A proline in a surface loop lay at the heart of the site, with side chains from two binder helices gathered around its ring. It belonged to the target, a TNT domain-containing protein from Bacilli, and the design facing it was an 87-residue minibinder. All structures, and every gain, loss or tie noted here, were computed estimates and not measurements.

Target sequence, possibly a single domain of the protein: MVDKAGKPITVDADLKAGQIIDRYGNSFGKFTSPVEDGNILAYDTRGLPYPESSKTYHQYEVVTDINLENVQKAYNKLSPVEQGKLANDMIKHKFSLEDIANPKSGKISKVFGAGGGTQIQLGTVVDWYEKLNLLKEVK

Starting binder sequence: MNEFDYLIEEFYDYLILLGREKIPEEDAKILKKLAIEIAEIVSKGKIDKKKLIKLFEKMYKVVKKYGSENAKKLLEVIEELIKMLKQ

The predicted pose of the binder on its target:
Amino acid sequence: MVDKAGKPITVDADLKAGQIIDRYGNSFGKFTSPVEDGNILAYDTRGLPYPESSKTYHQYEVVTDINLENVQKAYNKLSPVEQGKLANDMIKHKFSLEDIANPKSGKISKVFGAGGGTQIQLGTVVDWYEKLNLLKEVK
Amino acid sequence: MNEFDYLIEEFYDYLILLGREKIPEEDAKILKKLAIEIAEIVSKGKIDKKKLIKLFEKMYKVVKKYGSENAKKLLEVIEELIKMLKQ
Repeated sequence: MVDKAGKPITVDADLKAGQIIDRYGNSFGKFTSPVEDGNILAYDTRGLPYPESSKTYHQYEVVTDINLENVQKAYNKLSPVEQGKLANDMIKHKFSLEDIANPKSGKISKVFGAGGGTQIQLGTVVDWYEKLNLLKEVK
Repeated sequence: MNEFDYLIEEFYDYLILLGREKIPEEDAKILKKLAIEIAEIVSKGKIDKKKLIKLFEKMYKVVKKYGSENAKKLLEVIEELIKMLKQ
């Protein structure tokens, strides 16, 4: 939902090892939703501007608690080549390791569907979370 | 993943972010319709570039009315996509 100025209300998502999130779309997007106790959010509640049939469905498990300490450790384990690629992407797309460590959660408004689902906005694309071994695809 | 696929996902991400802002209902309906048409073309594998450019141009006209940072970034991505499709 939004505050009185029309801006979306979000909180830290606090992703912990073992948690499942899902996404309709390839790994170059940032928007996911929680899968809690096997419960998958109805598509129409997700606020996505594309039809369900146009995208593939993926689920990811959080490999380790998402926090700055673990993100820094994950960054340090990348090869120098991959560290350079991530650094360049951080400049180009204006995000940081701190953003990767602090995904945001919020409720979706009615703009592109019924809304009301919980959305988790990652600090960068899923692909970098997978390369950092912070997420792994499970389905 | 090629640069086009990356830009398309970036386009959807900024459209999602713009949709979280307070947008007049009539504009939201137009944006949703255009986004669905774009997604249908992109999902087909053989892309009708002329039709896709026209849809991005229509979306550009709606989005340029907004001055938010997300709207500005969406416009930049749309410009890059149109440039790539015309090459």

That proline was P49. Binder helix 1 ran across target F28, F31 and P49, while helix 2 met the target's P49 to S54 stretch and F112. Each round mutated the parent sequence, meaning the best binder up to that point.

Round 1. The bottom line on K32Q was improved predicted binding. On helix 2, the lysine had rested against target F112 and hydrogen-bonded to its backbone. Glutamine did both and also reached target P49, although binder G19 lost a backbone hydrogen bond to target S109. A neutral amide may have suited this largely nonpolar patch better than a charge. K32Q entered the parent sequence.

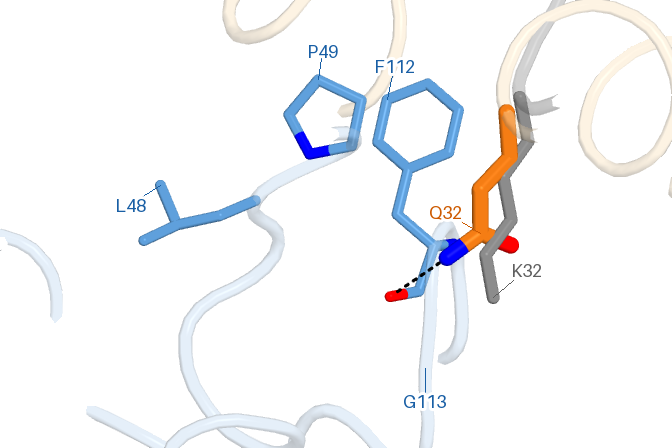
K32Q beside target P49 and F112, with the old side chain gray, the new one orange and target residues blue. In every panel, a dashed line is a polar contact in that particular model; only those that persist from model to model count as bonds in the text.

Round 2. Introducing R20T was predicted to lower binding to the target. From helix 1, arginine had lain along target P8 and I108 and hydrogen-bonded to Q119 and Q121. Threonine kept only the P8 contact, probably being too short to reach the strands carrying the other three. The parent sequence was retained.

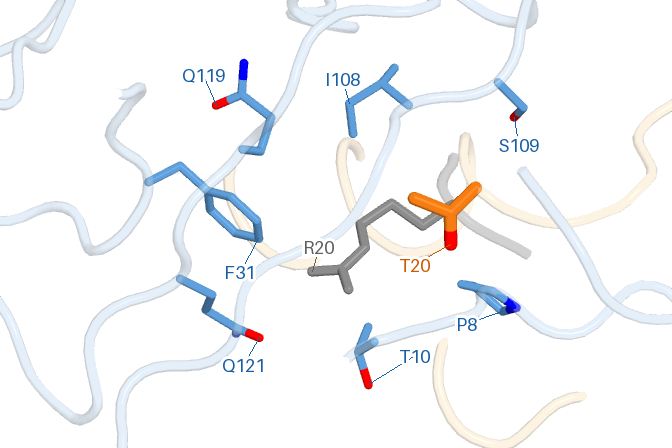
R20T with target P8, I108, Q119 and Q121.

Round 3. In the entry for Y12N with G19A, modelled binding deteriorated relative to the parent sequence. Binder Y12 had spanned target Y50 and K55, whereas asparagine met only Y50. Farther along helix 1, alanine pressed on target V111 and F112, which glycine had only grazed. Either the missing ring or the added methyl could have been responsible, and neither mutation was kept.

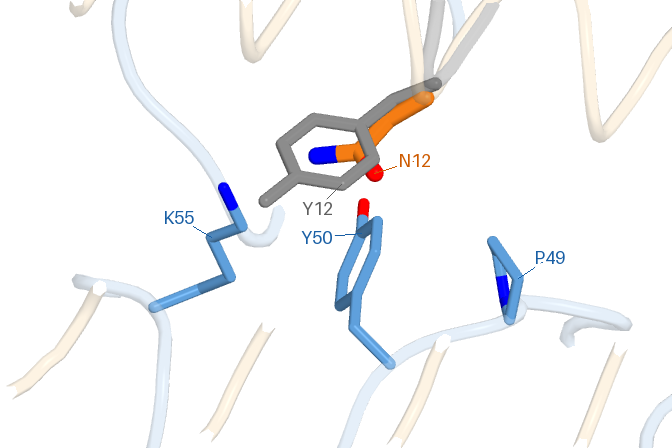
Y12N near target P49, Y50 and K55.

Round 4. Model output for A28G with Q32K showed impaired binding to the target. Binder position 28, on helix 2, only skimmed target V111 and F112 with either residue. The restored lysine held on to target F112 but gave up P49. Undoing round 1 was a plausible cause, though glycine might also have loosened the helix. The pair was dropped.

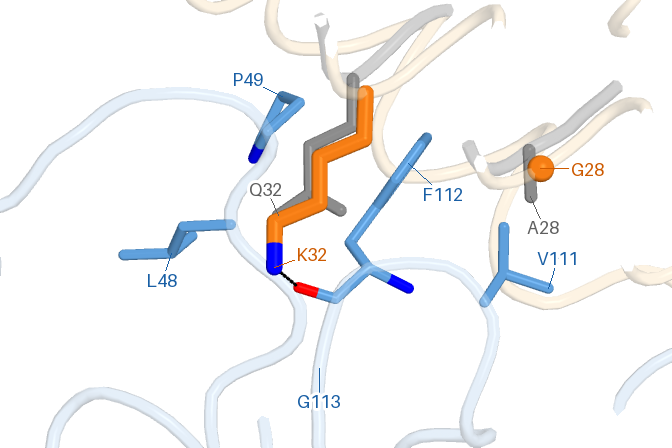
Q32K and A28G with target P49, V111 and F112.

Round 5. Predicted binding with G19V and E40V worsened. Valine at binder position 19 met target V111 and F112, while binder L15 came away from F112 and binder I16 from target L48. On helix 2, E40V removed only a glancing contact with target P51. Bulk at 19 may have wedged the neighboring side chains off the surface, but the two mutations were not separated. Both were discarded.

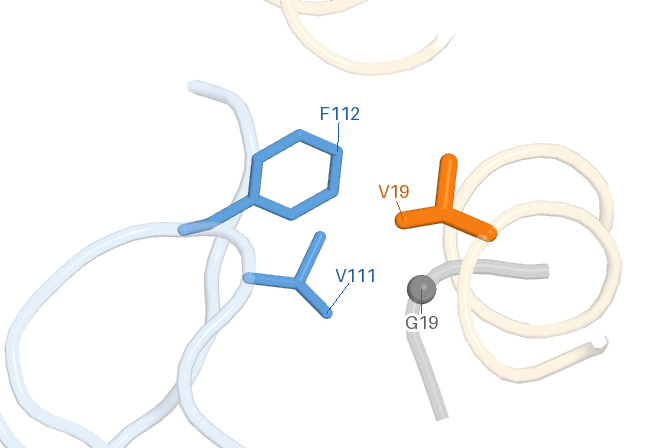
G19V facing target V111 and F112.

Round 6. The bottom line on L15Y was much poorer predicted binding. Tyrosine on helix 1 touched the same target residues as leucine, P49 and F112. Although a few contacts formed elsewhere, binder E9 and Y12 both lost hold of target K55, and E9 no longer lay against target N26. The larger, more polar ring may have shifted the helix along a surface that leucine already fitted. Leucine stayed.

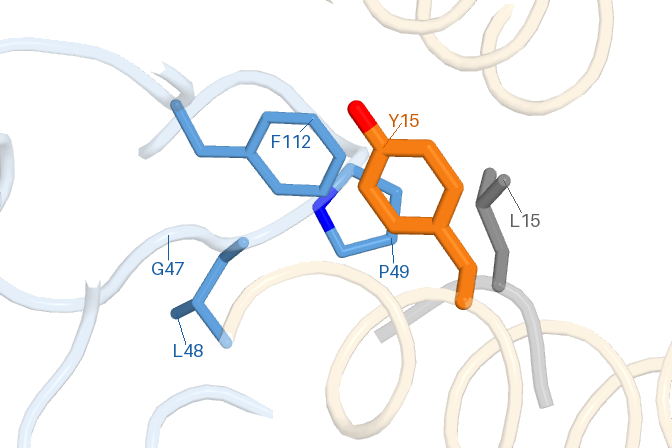
L15Y among target L48, P49 and F112.

Round 7. Introducing E10R was predicted to leave binding to the target essentially intact. The helix 1 glutamate had hydrogen-bonded to target H93. Arginine bonded to the backbone of target F28 instead, but brought its positive charge close to target K30. The gains and costs may have roughly cancelled, and the parent sequence kept E10.

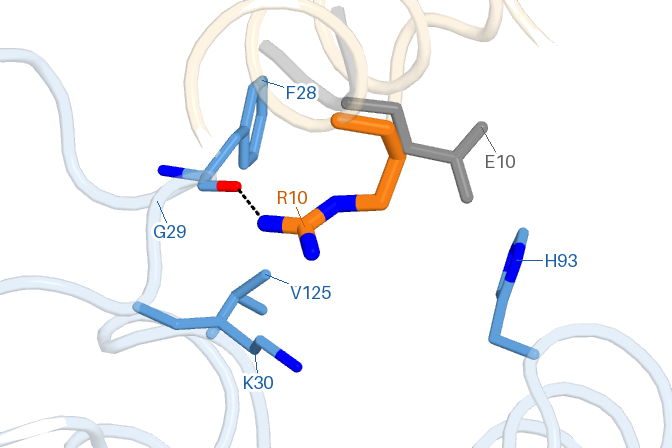
E10R near target F28, K30 and H93.

Round 8. In the entry for I36S, computed binding improved relative to the parent sequence. Both isoleucine and serine sat against target P51 from helix 2, and binder S43 lost its contact with target S54. The contacts did not explain the gain, though a smaller side chain may have fitted more easily beside this proline-rich loop. I36S was carried forward alongside K32Q.

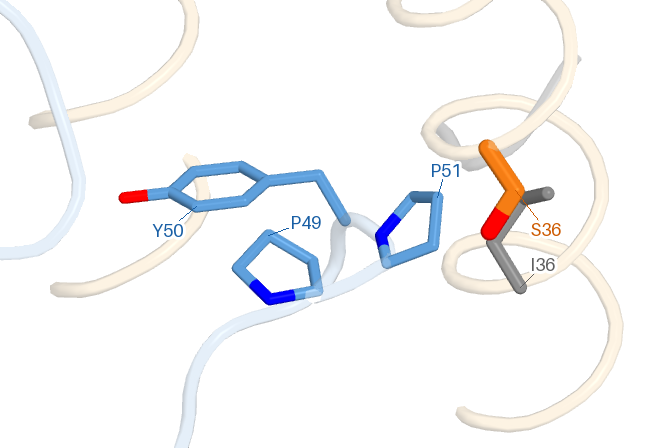
I36S beside target P49, Y50 and P51.

Round 9. Model output for M1H with R20Q showed improved binding to the target. At the binder's N-terminus, histidine leaned on target F28 as methionine had. Glutamine at 20 kept target I108 and traded arginine's contacts with P8, Q119 and Q121 for hydrogen bonds to the side chain and backbone of target S109. Binder E21 also reached target V2, and binder S36 bonded to the backbone of target P49. An amide can both donate and accept hydrogen bonds, which may have suited S109, but neither mutation was tested alone. Both joined the parent sequence.

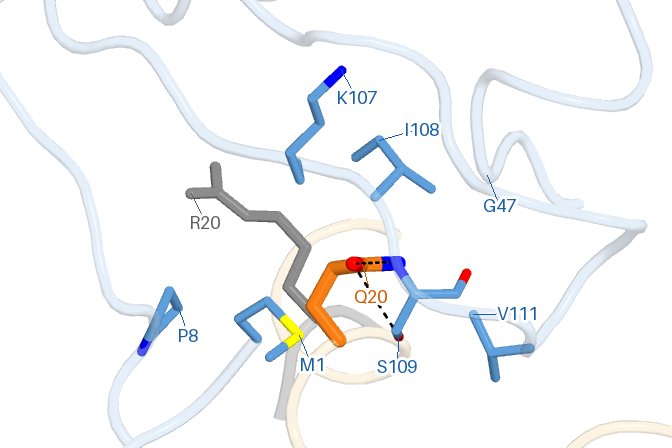
R20Q with target P8, I108 and S109.

Round 10. Predicted binding with D5I held steady. Near the start of helix 1, aspartate and isoleucine each lay against target F28. A more hydrophobic partner for that ring brought no clear benefit, perhaps because the position sat at the rim of the interface. The parent sequence kept D5.

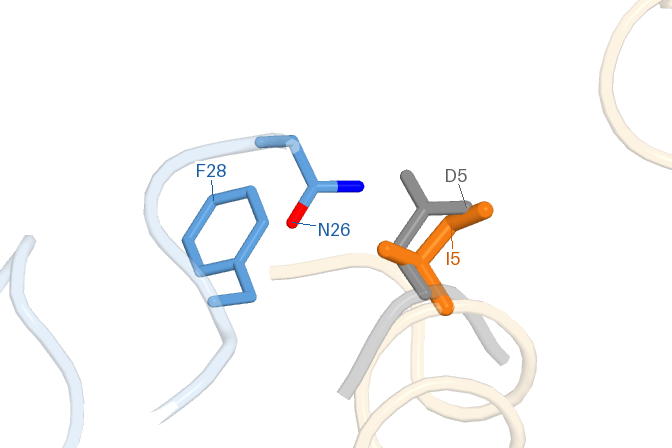
D5I next to target N26 and F28.

Round 11. The bottom line on D13P was far poorer modelled binding. Aspartate had contacted target F31 and hydrogen-bonded to the backbone of target K30. Proline preserved the first contact but could not make the bond. It also lacks the backbone NH that a helix needs, so it probably strained the middle of helix 1. The mutation was rejected.

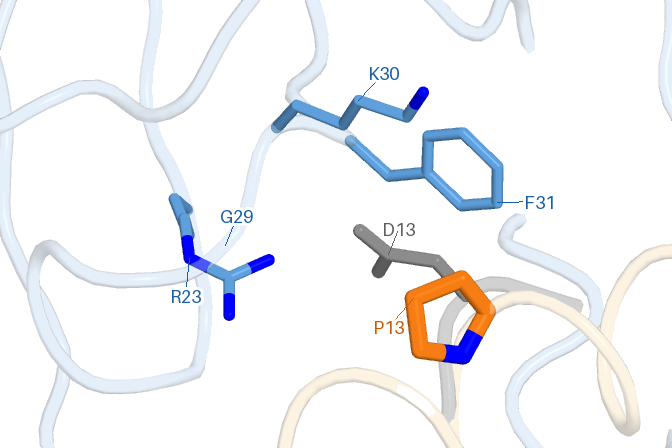
D13P with target G29, K30 and F31.

Round 12. Introducing A39L was predicted to lower binding to the target sharply. Alanine on helix 2 had only brushed target Y50 and S54. Leucine reached target S54 and K55, but binder Y12 lost K55 and binder A35 lost target P49. The larger side chain appeared to win its contacts by displacing existing ones, and alanine remained.

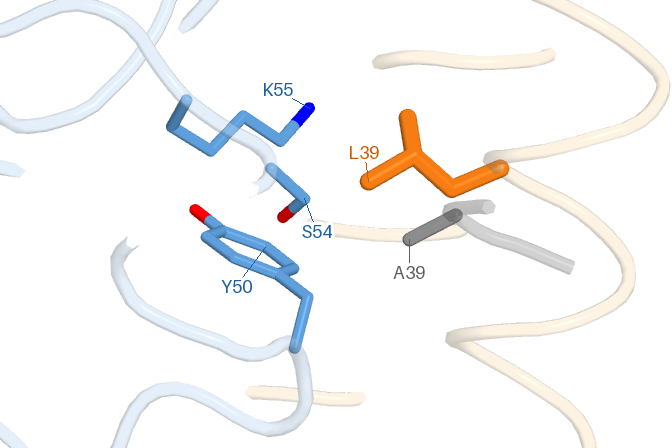
A39L beside target Y50, S54 and K55.

Round 13. In the entry for E21I, predicted binding deteriorated relative to the parent sequence. Glutamate, late in helix 1, had rested on target V2 and G6, which isoleucine scarcely reached. Binder Q20 also lost a hydrogen bond to target S109, as did binder S36 to target P49. A shorter, branched side chain seemed a poor substitute for glutamate's reach, and E21 was kept.

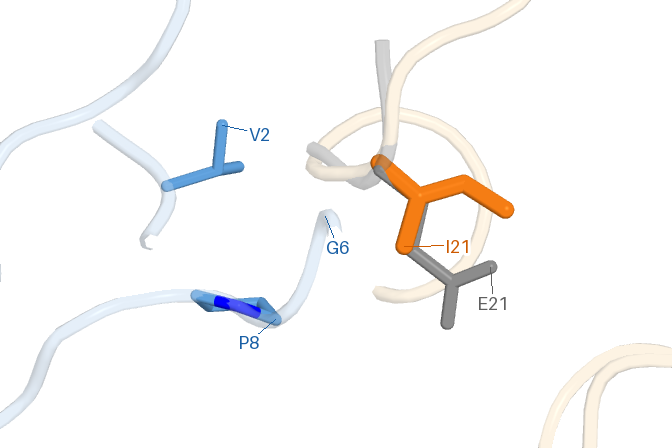
E21I near target V2, G6 and P8.

Round 14. Model output for E9H showed impaired binding to the target. This helix 1 glutamate had formed salt bridges with target R23 and K55 while lying against N26, F28 and G29. Histidine retained F28 and hydrogen-bonded to N26, but made neither bridge. The two basic target residues most likely called for a negative charge, and the parent sequence stood.

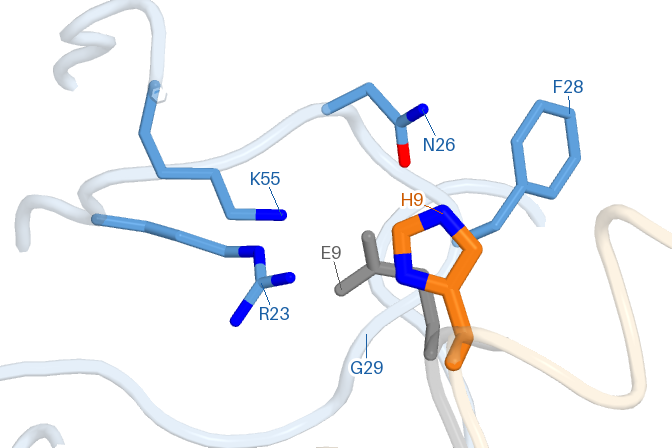
E9H among target R23, N26, F28 and K55.

Round 15. Computed binding with H1N and Y12D held about level. Asparagine at the binder's terminus let go of target F28, while binder N2 and Y6 picked up that ring. Aspartate at 12 still touched target Y50 and replaced tyrosine's packing against target K55 with a salt bridge. Charge pairing may have made up for the lost ring, an option the neutral asparagine of round 3 lacked. Neither mutation was adopted.

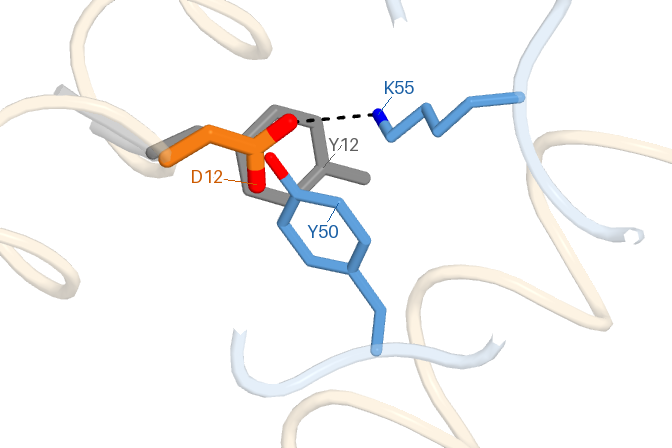
Y12D with target Y50 and K55.

Round 16. The bottom line on G19L with Q20N was much poorer predicted binding. Leucine put bulk against target F112, where glycine had made little contact. Asparagine, one carbon shorter than glutamine, still bonded to the side chain of target S109 but lost its backbone and I108. Binder Q32 and S36 both lost contacts with target P49. Crowding and shortened reach could each have contributed, and the pair was dropped.

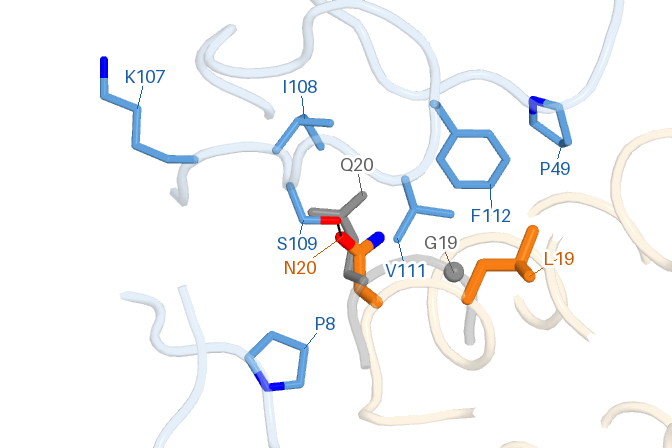
Q20N and G19L near target I108, S109 and F112.

Round 17. Introducing D5F with A35L was predicted to lower binding to the target severely. Phenylalanine at 5 found no lasting partner, whereas aspartate had touched target F28. On helix 2, leucine added target Y50 to alanine's contact with P49, but binder S36 lost its bond to the P49 backbone. As in round 12, a close approach may have been obstructed, although D5F could have shared the blame. Neither was kept.

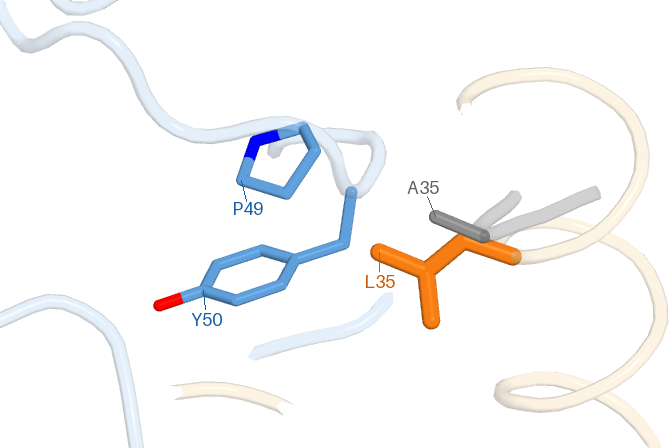
A35L beside target P49 and Y50.

Round 18. In the entry for H1N alone, modelled binding persisted about unchanged relative to the parent sequence. The terminal contact with target F28 disappeared, as did the salt bridge from binder E3 to target K92, suggesting that this end of the binder contributed little. The result also implied that Y12D had been close to neutral in round 15. Histidine remained.

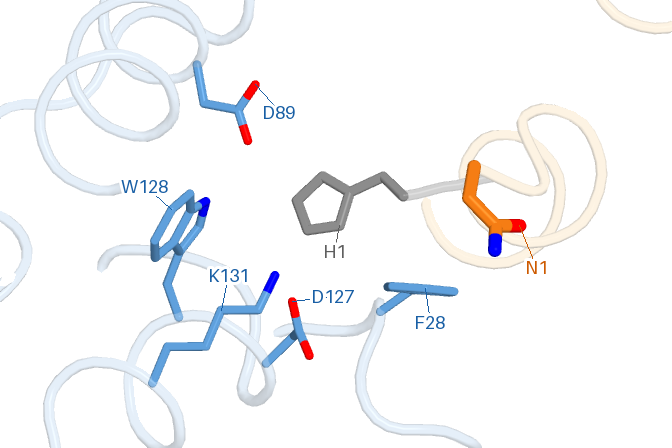
H1N with target F28, D89 and W128.

Round 19. Model output for Q20R with Q32K, which restored two starting residues, showed impaired binding to the target. Arginine regained target P8, Q119 and Q121 at the expense of both hydrogen bonds to S109. Lysine touched target P49 and F112 and bonded to the F112 backbone, so its contacts showed no obvious penalty. The decline agreed with rounds 1 and 9 but could not be assigned to either mutation. Both glutamines stayed.

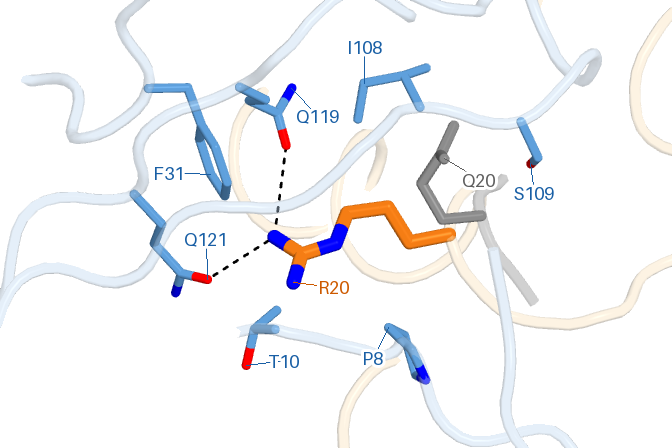
Q20R with target I108, S109, Q119 and Q121.

The best design overall was the parent sequence established in round 9. It carried M1H, R20Q, K32Q and I36S, was predicted to bind far better than the starting design, and had a confidently modelled interface.

Final binder sequence: HNEFDYLIEEFYDYLILLGQEKIPEEDAKILQKLASEIAEIVSKGKIDKKKLIKLFEKMYKVVKKYGSENAKKLLEVIEELIKMLKQ

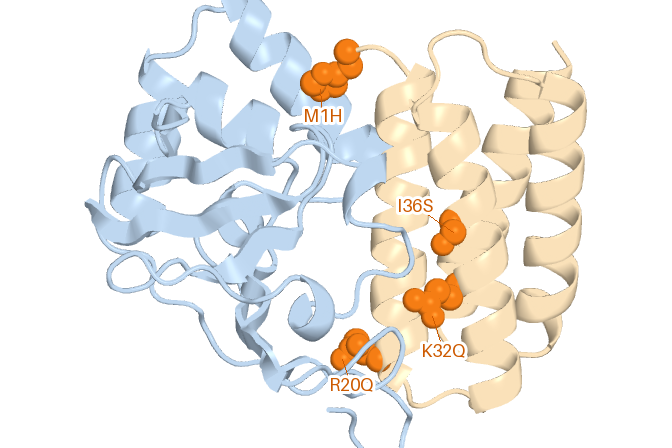
The whole final complex, with the target pale blue, the binder pale orange and side chains that differ from the start as orange spheres.

The predictions favored a binder whose first helix set a nonpolar center between polar anchors. Binder L15, I16 and L17 covered target P49, L48 and F31, though only L15 was varied, with leucine much preferred to tyrosine. On one side, the models favored acidic residues at binder positions 9 and 13, the first bridging target R23 and K55 and the second bonding to the K30 backbone. Binder position 12 accepted tyrosine or aspartate, each engaging target Y50 and K55. On the other side, the best combination placed glutamine at 20 against target I108 and S109, and glutamate at 21 against target V2 and G6.

On helix 2, the predictions favored a neutral glutamine at 32 beside target P49 and F112, and small residues at 35, 36 and 39 along the target's P49 to S54 stretch. Binder positions 1, 5 and 10 tolerated the single mutations tried. The models argued against proline within helix 1, loss of the charge at 9, shorter side chains at 20 or 21, and added bulk at 15 or 39. Every variant that enlarged binder G19 or A35 also fared worse, always alongside a second mutation, so keeping those two small was the cautious reading.